# Reading a nanobody interface with a bacterial A/B barrel protein

The target is a bacterial stress-response A/B barrel domain-containing protein: MIKHVVMWEFKDQAAGNTKEENIELAAEKLCSLKDLVEQIKFLEVGKNINQSGAAYELVLITEFESSADLDQYQIHPEHEKVKTFIGEVAAKRVLVDYEK

The starting binder is a nanobody of 126 residues: DVQLVESGGGLVQAGGSLRLSCAASGFTFSKYFMYWGRQAPGKGREWVSGISWNGRLTAYASSVKGRFTISRDNAKNTLYLQMNNLKPEDTALYYCVKLPIERDGNTLRVIGESYWGQGTQVTVSS

A model of the two together, with the target as the first chain:
């Protein structure tokens, strides 16, 4: 199993929305991917509750059976649509991929 | 039991309009994000349009933006999709979807799985 973990910080305003609104839209769009991309074996989206300056604002945790399935996810048309939206509204993105 | 019942599909000529409805029951409709998905013959499922729990945030796939309008009536537990200027490529089985994302004060709660209705067929002839 491959774990794919991504975290974002968001712009204060983007796409005509506040930061809070964009976090909610991102969470909705990310959660929908579980329904749309069959390679995803596990999906969790979490909103940050930590108030420190070190905290990111939203996390995606996904699992795939293989690196090939992760590659199929990353090129999936529905993933590309979500990536485009998040690219417009996110300020920073970090990720960790690991084998479990 | 969660139930989502779609209606309003049918056969329409290109350029025409349809209004889809989704009657929801078995959960507190006003707490949940909802979306419309669709699946054309021989193709994968596609996200079409989403709406926040209170109806204030909406989003659309680029292929339908400007032609489709999502809305909800929380008093009637009903989700809507107004579809205008329909094209043959809009032909699909349309599904109402309950996301497992609930508003809980200042946070979002992920509870369970998505639920999909049985769908309503939209067929757009050229």
């Amino acid at each position: 199993m491959i774990k794919h973990v991504v975290m974002w910080e968001f712009k204060d305003q983007a796409a005509g929305n506040t930061k809070e609104e964009n976090i909610e839209l991102a969470a909705e769009k990310l959660c929908s991917l579980k329904d749309l991309v069959e390679q995803i074996k596990f999906l969790e989206v979490g909103k940050n509750i930590n108030q420190s300056g070190a905290a990111y604002e939203l996390v995606l945790i996904t699992e795939f059976e293989s690196s090939a399935d992760l590659d199929q996810y990353q090129i999936h048309p529905e993933h590309e649509k979500v990536k485009t939206f998040i690219g417009e509204v996110a300020a920073k993105r970090v990720l960790v991929d690991y084998e479990k | 039991d969660v139930q989502l019942v779609e209606s309003g599909g049918g056969l329409v000529q290109a350029g025409g309009s349809l209004r889809l409805s989704c009657a929801a029951s078995g959960f507190t409709f006003s707490k949940y994000f909802m979306y419309w998905g669709r699946q054309a013959p021989g193709k994968g499922r596609e996200w079409v349009s989403g709406i926040s729990w209170n109806g204030r945030l909406t989003a659309y796939a680029s292929s339908v933006k400007g032609r489709f309008t999502i809305s909800r009536d929380n008093a009637k537990n009903t989700l809507y999709l107004q579809m205008n200027n329909l094209k043959p490529e809009d032909t699909a089985l349309y599904y109402c979807v309950k996301l497992p994302i609930e508003r809980d004060g200042n946070t979002l709660r992920v509870i369970g799985e998505s639920y999909w209705g049985q769908g309503t067929q939209v067929t757009v002839s050229s």

The site combines a helical face, running from target Glu21 to Leu36, with a strand from target Phe42 to Lys47. Target Glu78 and Lys81, on another helix, meet the nanobody's framework. Numbering is sequential along each chain, with no antibody scheme, and residues belong to the binder unless marked as the target's. CDR1, CDR2 and CDR3 are its binding loops.

All structures and binding effects here are computed, not measured, and may be mistaken.

## The helical face and the loops around it

What happens if we change tyrosine 35 to leucine in CDR1, with arginine 103 to proline and leucine 108 to methionine in CDR3? Predicted affinity is far lower, so the starting design remains the current lead. Tyr35 rests on target Ser32 and hydrogen-bonds to target Asp35, whereas leucine has no hydroxyl and only grazes the helix. Proline gives up Arg103's salt bridge to target Glu24, and Leu99 leaves target Cys31. Met108 adds contact with target Ala27 and Lys47, apparently without making up for these losses.

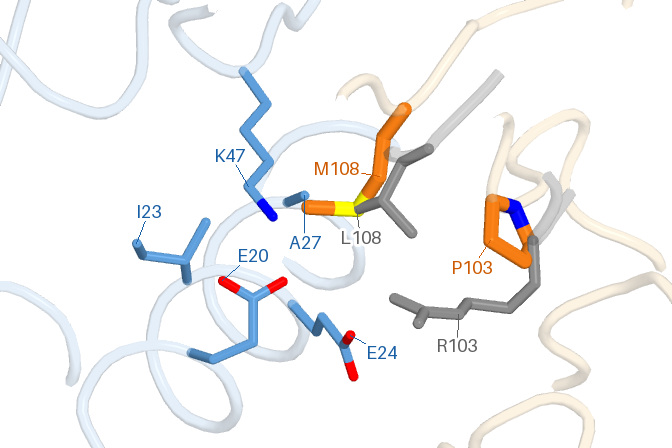
Leucine 108 to methionine and arginine 103 to proline near target Glu24, Ala27 and Lys47, with old side chains gray, new ones orange and target residues blue. Each close-up shows one of several predicted models, with close polar atoms joined by dashes; the description keeps to bonds found in a majority of the models.

How about phenylalanine 33 to glutamate, in CDR1? This is predicted to weaken binding greatly. The ring lies against target Glu24 and Glu28, while glutamate finds no lasting contact. The carbon stems of those acidic residues can support a ring, but their charged tips probably repel another acid.

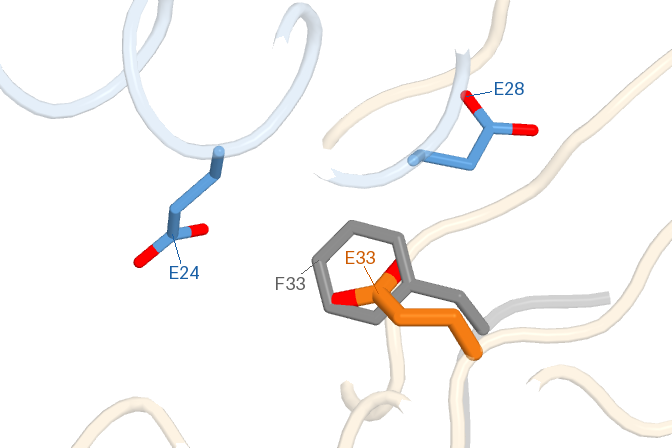
Phenylalanine 33 to glutamate, beside target Glu24 and Glu28.

What does isoleucine 111 to valine do in CDR3? Predicted affinity is about the same, and the mutation is not kept. Neither side chain steadily touches the target, so trimming one carbon probably matters little.

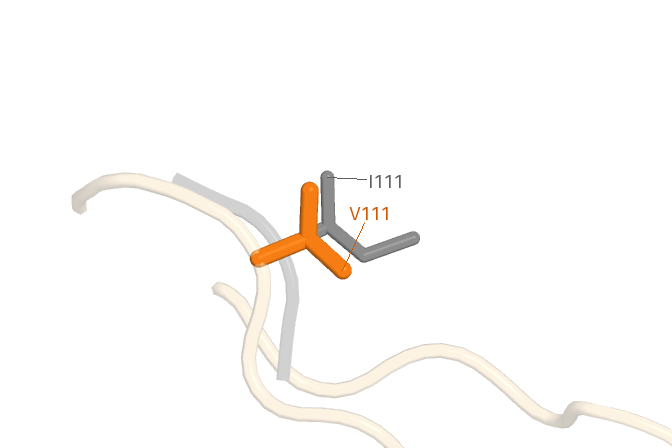
Isoleucine 111 to valine, with no target residue close enough to show.

And a charge reversal in CDR1, lysine 31 to aspartate? It ranks lower and is set aside. Neither residue holds a target contact, and Arg103 moves away from the like charge of target Lys47, so the contacts do not explain the decline.

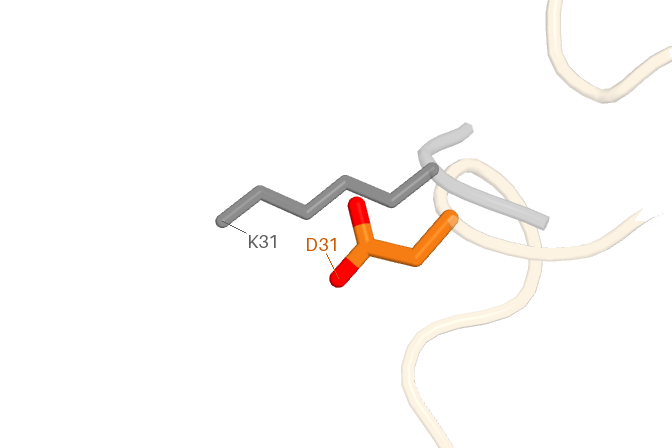
Lysine 31 to aspartate, with no target residue in range.

What if we change phenylalanine 33 to isoleucine? The result is expected to be a much weaker binder. The ring that lay on target Glu24 and Glu28 is gone, and the nanobody cannot be placed reliably, leaving no new contacts to read. Hydrophobic character alone seems insufficient here.

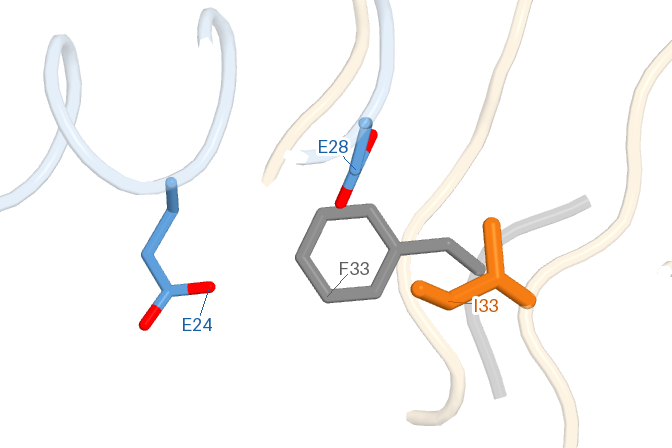
Phenylalanine 33 to isoleucine, near target Glu24 and Glu28.

How do tyrosine 35 to histidine, leucine 57 to lysine in CDR2, and arginine 103 to histidine fare together? The design ranks far lower, and the current lead stands. The step replaces the residues that bond to target Asp35 and Glu24, and puts a charge where Leu57 leans on target Glu21 and Leu25. With no trustworthy arrangement of the complex, we cannot apportion the blame.

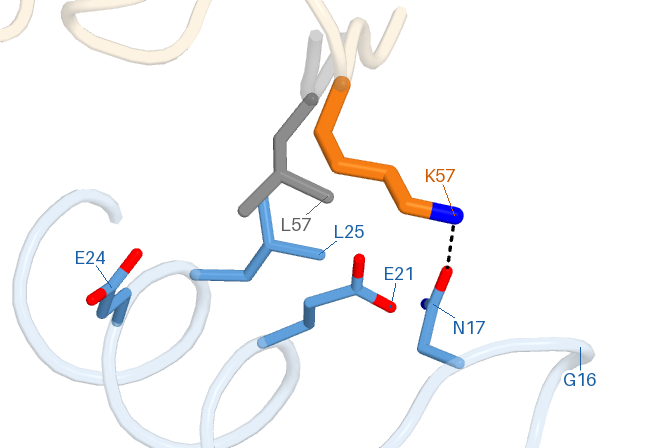
Leucine 57 to lysine, near target Asn17, Glu21, Glu24 and Leu25.

## Target Asp35, the strand and the neighbouring helix

What follows from isoleucine 51 to alanine in CDR2, plus glutamate 113 to proline and serine 114 to glycine in CDR3? The modelled interaction gets stronger, and this becomes the current lead. Gly114 hydrogen-bonds to target Asp35 through its backbone, replacing serine's bond, and Pro113 brushes the same residue. Ala51 drops a faint contact with target Glu28.

Elsewhere, Arg103 gains a salt bridge to target Glu28, and Asn106 pairs backbone to backbone with target Lys47. Around target Asp35, Leu99 gains packing while Tyr35's hydrogen bond and Trp116's packing are lost. Removing an acid and reshaping the loop may seat CDR3 better, but no single mutation can take the credit.

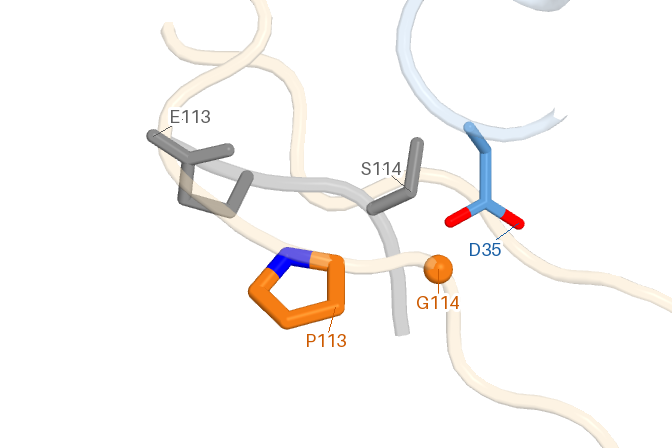
Serine 114 to glycine and glutamate 113 to proline, beside target Asp35.

What about three CDR3 neighbours: threonine 107 to arginine, leucine 108 to isoleucine and arginine 109 to leucine? Predicted affinity hardly moves, and none is carried forward. Old and new residues alike rest on target Glu44, Cys31 and Phe42, respectively, and position 108 keeps its backbone bond to target Val45. Arg107 adds a salt bridge to target Glu44, perhaps offset by lost packing of Glu46 on target Glu78 and Leu99 on target Asp35.

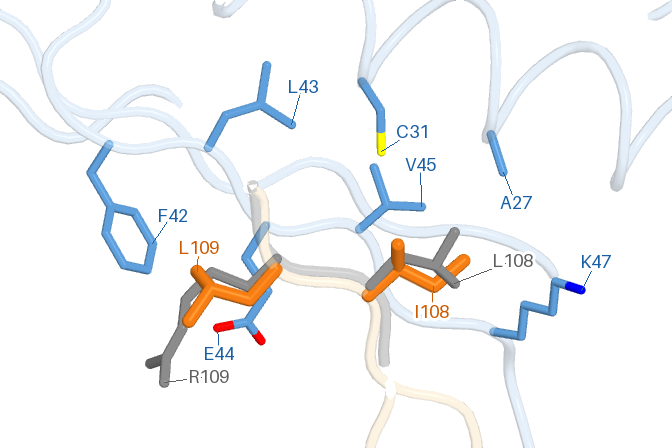
Leucine 108 to isoleucine and arginine 109 to leucine, near target Cys31, Phe42, Glu44 and Val45.

Back in CDR1, where does phenylalanine 33 to arginine rank? Far lower than the current lead, whose ring now lies on target Leu25 and Glu28. Arginine could in principle pair with that glutamate, yet no dependable binding geometry emerges. Opposite charge appears to be no substitute for the ring.

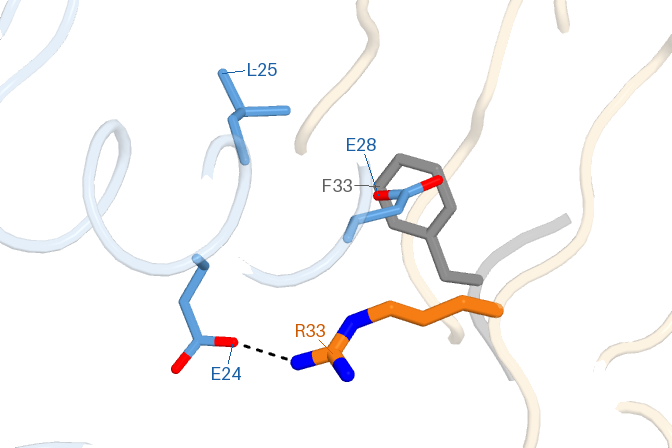
Phenylalanine 33 to arginine, near target Glu24, Leu25 and Glu28.

Suppose we combine lysine 31 to aspartate, tryptophan 53 to alanine and asparagine 106 to glycine, one in each loop? Predicted affinity is higher, and all three enter the current lead. Asp31 has no steady target contact, and Ala53 gives up a light touch on target Glu24. Gly106 keeps the backbone bond to target Lys47 but sheds packing on target Lys47 and Ile49.

These contacts do not explain the gain, though glycine's flexibility might ease the backbone pairing. Since Asp31 alone ranked lower in the starting design, its presence here is no evidence that it helps.

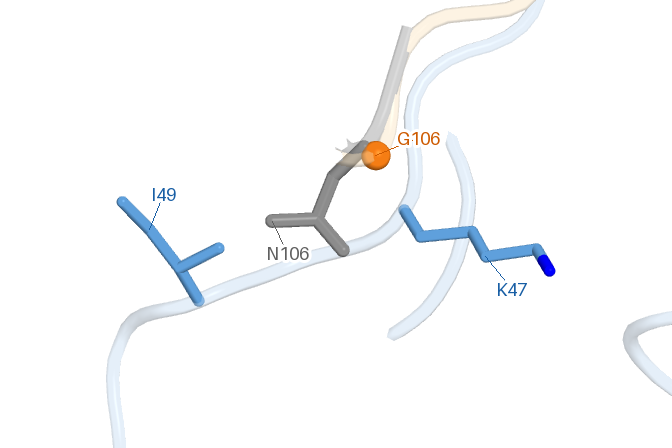
Asparagine 106 to glycine, beside target Lys47 and Ile49.

What should we expect from leucine 57 to phenylalanine and threonine 58 to valine in CDR2, with proline 113 to serine? The modelled interaction gets much weaker, and the step is discarded. Phe57 retains target Glu21 and Leu25 but loses target Glu24, while Val58 no longer skims target Leu25. Ser113 gains a hydrogen bond to target Asp35, and Ile111 reaches target Phe42.

However, Arg103's salt bridge to target Glu28, Gly106's bond to target Lys47 and Leu108's packing on target Cys31 all disappear. The local gains seem to come with a wider disturbance of CDR3.

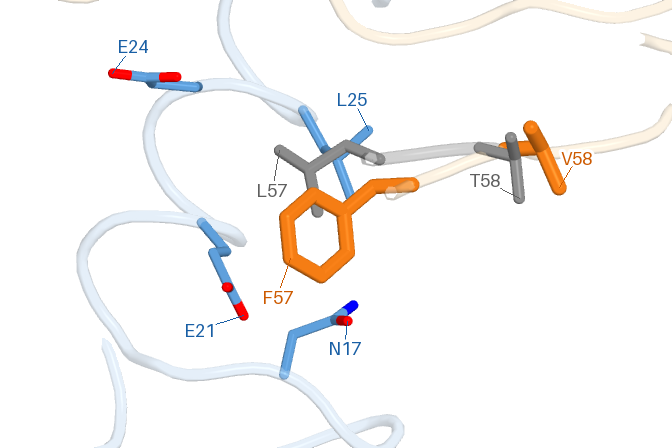
Leucine 57 to phenylalanine and threonine 58 to valine, near target Glu21, Glu24 and Leu25.

How does threonine 107 to valine compare? It ranks about level, so threonine stays. The two have similar branched shapes and both sit against target Glu44, suggesting that the hydroxyl contributes little.

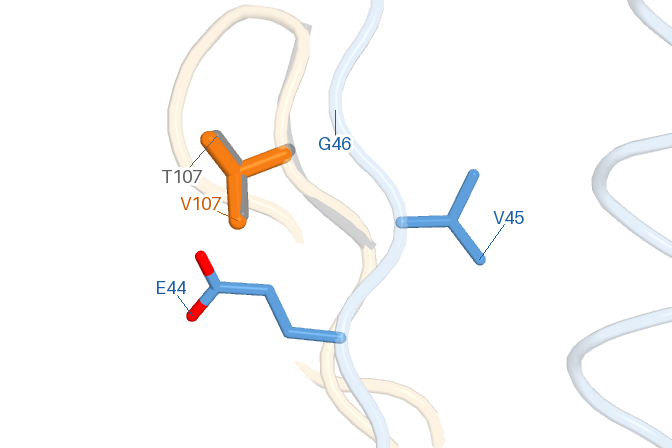
Threonine 107 to valine, along target Glu44, Val45 and Gly46.

## Around target Cys31 and out to the rim

What does phenylalanine 33 to leucine bring? It is predicted to weaken binding sharply. Leucine keeps contact with target Glu28 but loses target Leu25, and Ile101 comes away from target Cys31. Taken with the other replacements, this suggests that the position needs the reach and flat face of a ring.

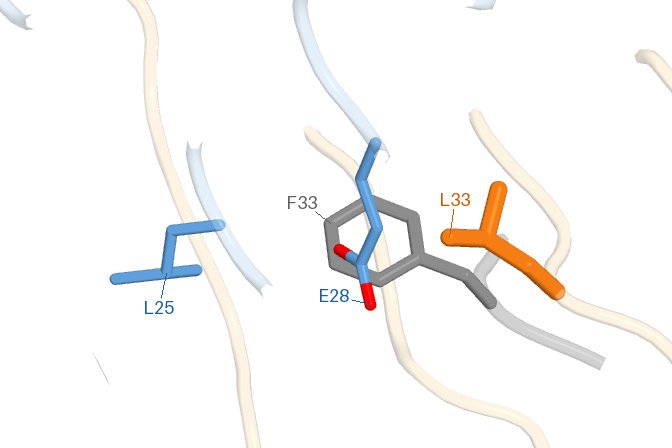
Phenylalanine 33 to leucine, beside target Leu25 and Glu28.

And proline 100 to alanine, in CDR3? This is expected to be a stronger binder and becomes the current lead. Neither residue steadily touches the target, but Val110 gains packing against target Leu43. Releasing proline's backbone constraint may let the loop settle along the strand.

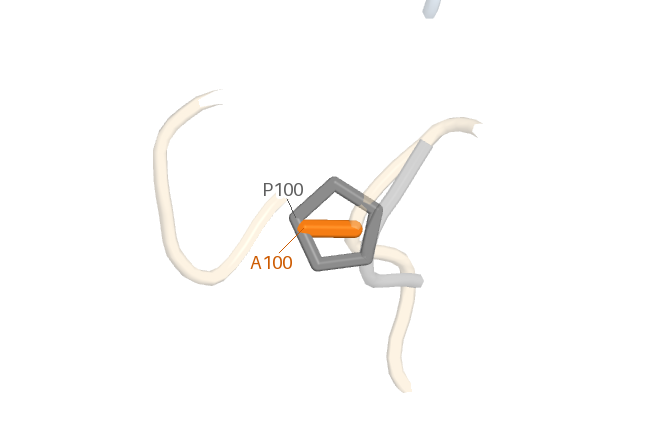
Proline 100 to alanine, with no target residue near enough to draw.

What comes of isoleucine 101 to threonine, threonine 107 to serine and glycine 114 to serine, all in CDR3? Predicted affinity is lower, so the current lead is unchanged. The smaller, polar Thr101 loses target Cys31, and Ser107 only grazes the strand where threonine pressed on target Glu44. Ser114 keeps the backbone bond to target Asp35 and adds packing there. The losses at 101 and 107 are plausible causes, though neither is isolated.

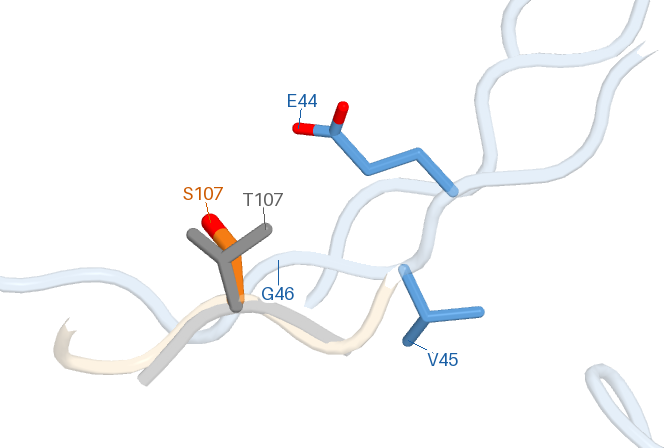
Threonine 107 to serine, along target Glu44, Val45 and Gly46.

What is the effect of asparagine 54 to aspartate, in CDR2? The modelled interaction is essentially unchanged, and asparagine stays. Neither residue has a lasting target contact, which may be why the added charge is tolerated.

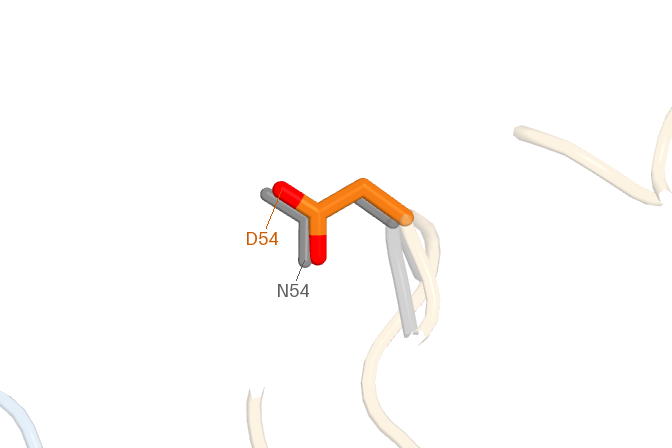
Asparagine 54 to aspartate, with no target residue close by.

## The whole interface

The best design is the lead that acquired Ala100, and it also carries Asp31, Ala51, Ala53, Gly106, Pro113 and Gly114. Its predicted affinity is far higher than the starting design's, and its interface is modelled with confidence.

Its sequence is: DVQLVESGGGLVQAGGSLRLSCAASGFTFSDYFMYWGRQAPGKGREWVSGASANGRLTAYASSVKGRFTISRDNAKNTLYLQMNNLKPEDTALYYCVKLAIERDGGTLRVIGPGYWGQGTQVTVSS

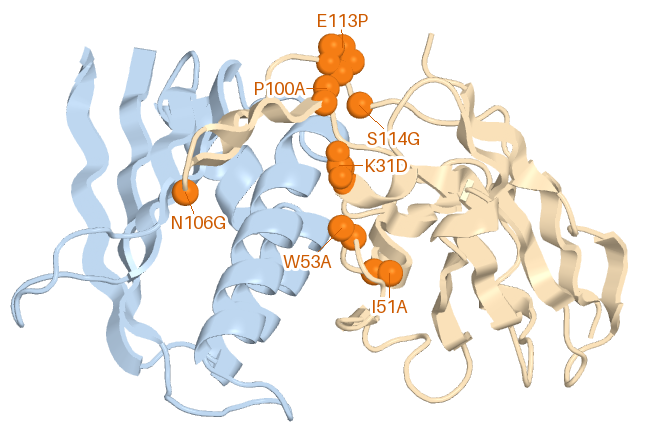
The final complex, with the target pale blue, the binder pale orange and side chains that differ from the start as orange spheres.

So what does this target want? On the helix, the predictions favor phenylalanine at 33, spanning target Leu25 and Glu28, with Leu57 alongside and Tyr35 on target Ser32. Aliphatic side chains at 99, 101, 108 and 110 gather around target Cys31, while Arg103 supplies a positive charge for target Glu28. Of these, only position 33 is tested alone.

Along the strand, the predictions favor backbone pairing from positions 106, 108 and 110 to target Lys47, Val45 and Leu43, with threonine or valine serving equally at 107. They prefer alanine to proline at 100, and support Pro113 and Gly114 near target Asp35 as part of a combined change.

They argue against replacing Phe33 with a charged or aliphatic side chain, and against combinations that sacrifice packing on target Cys31 or Arg103's salt bridge, even when a new contact appears elsewhere.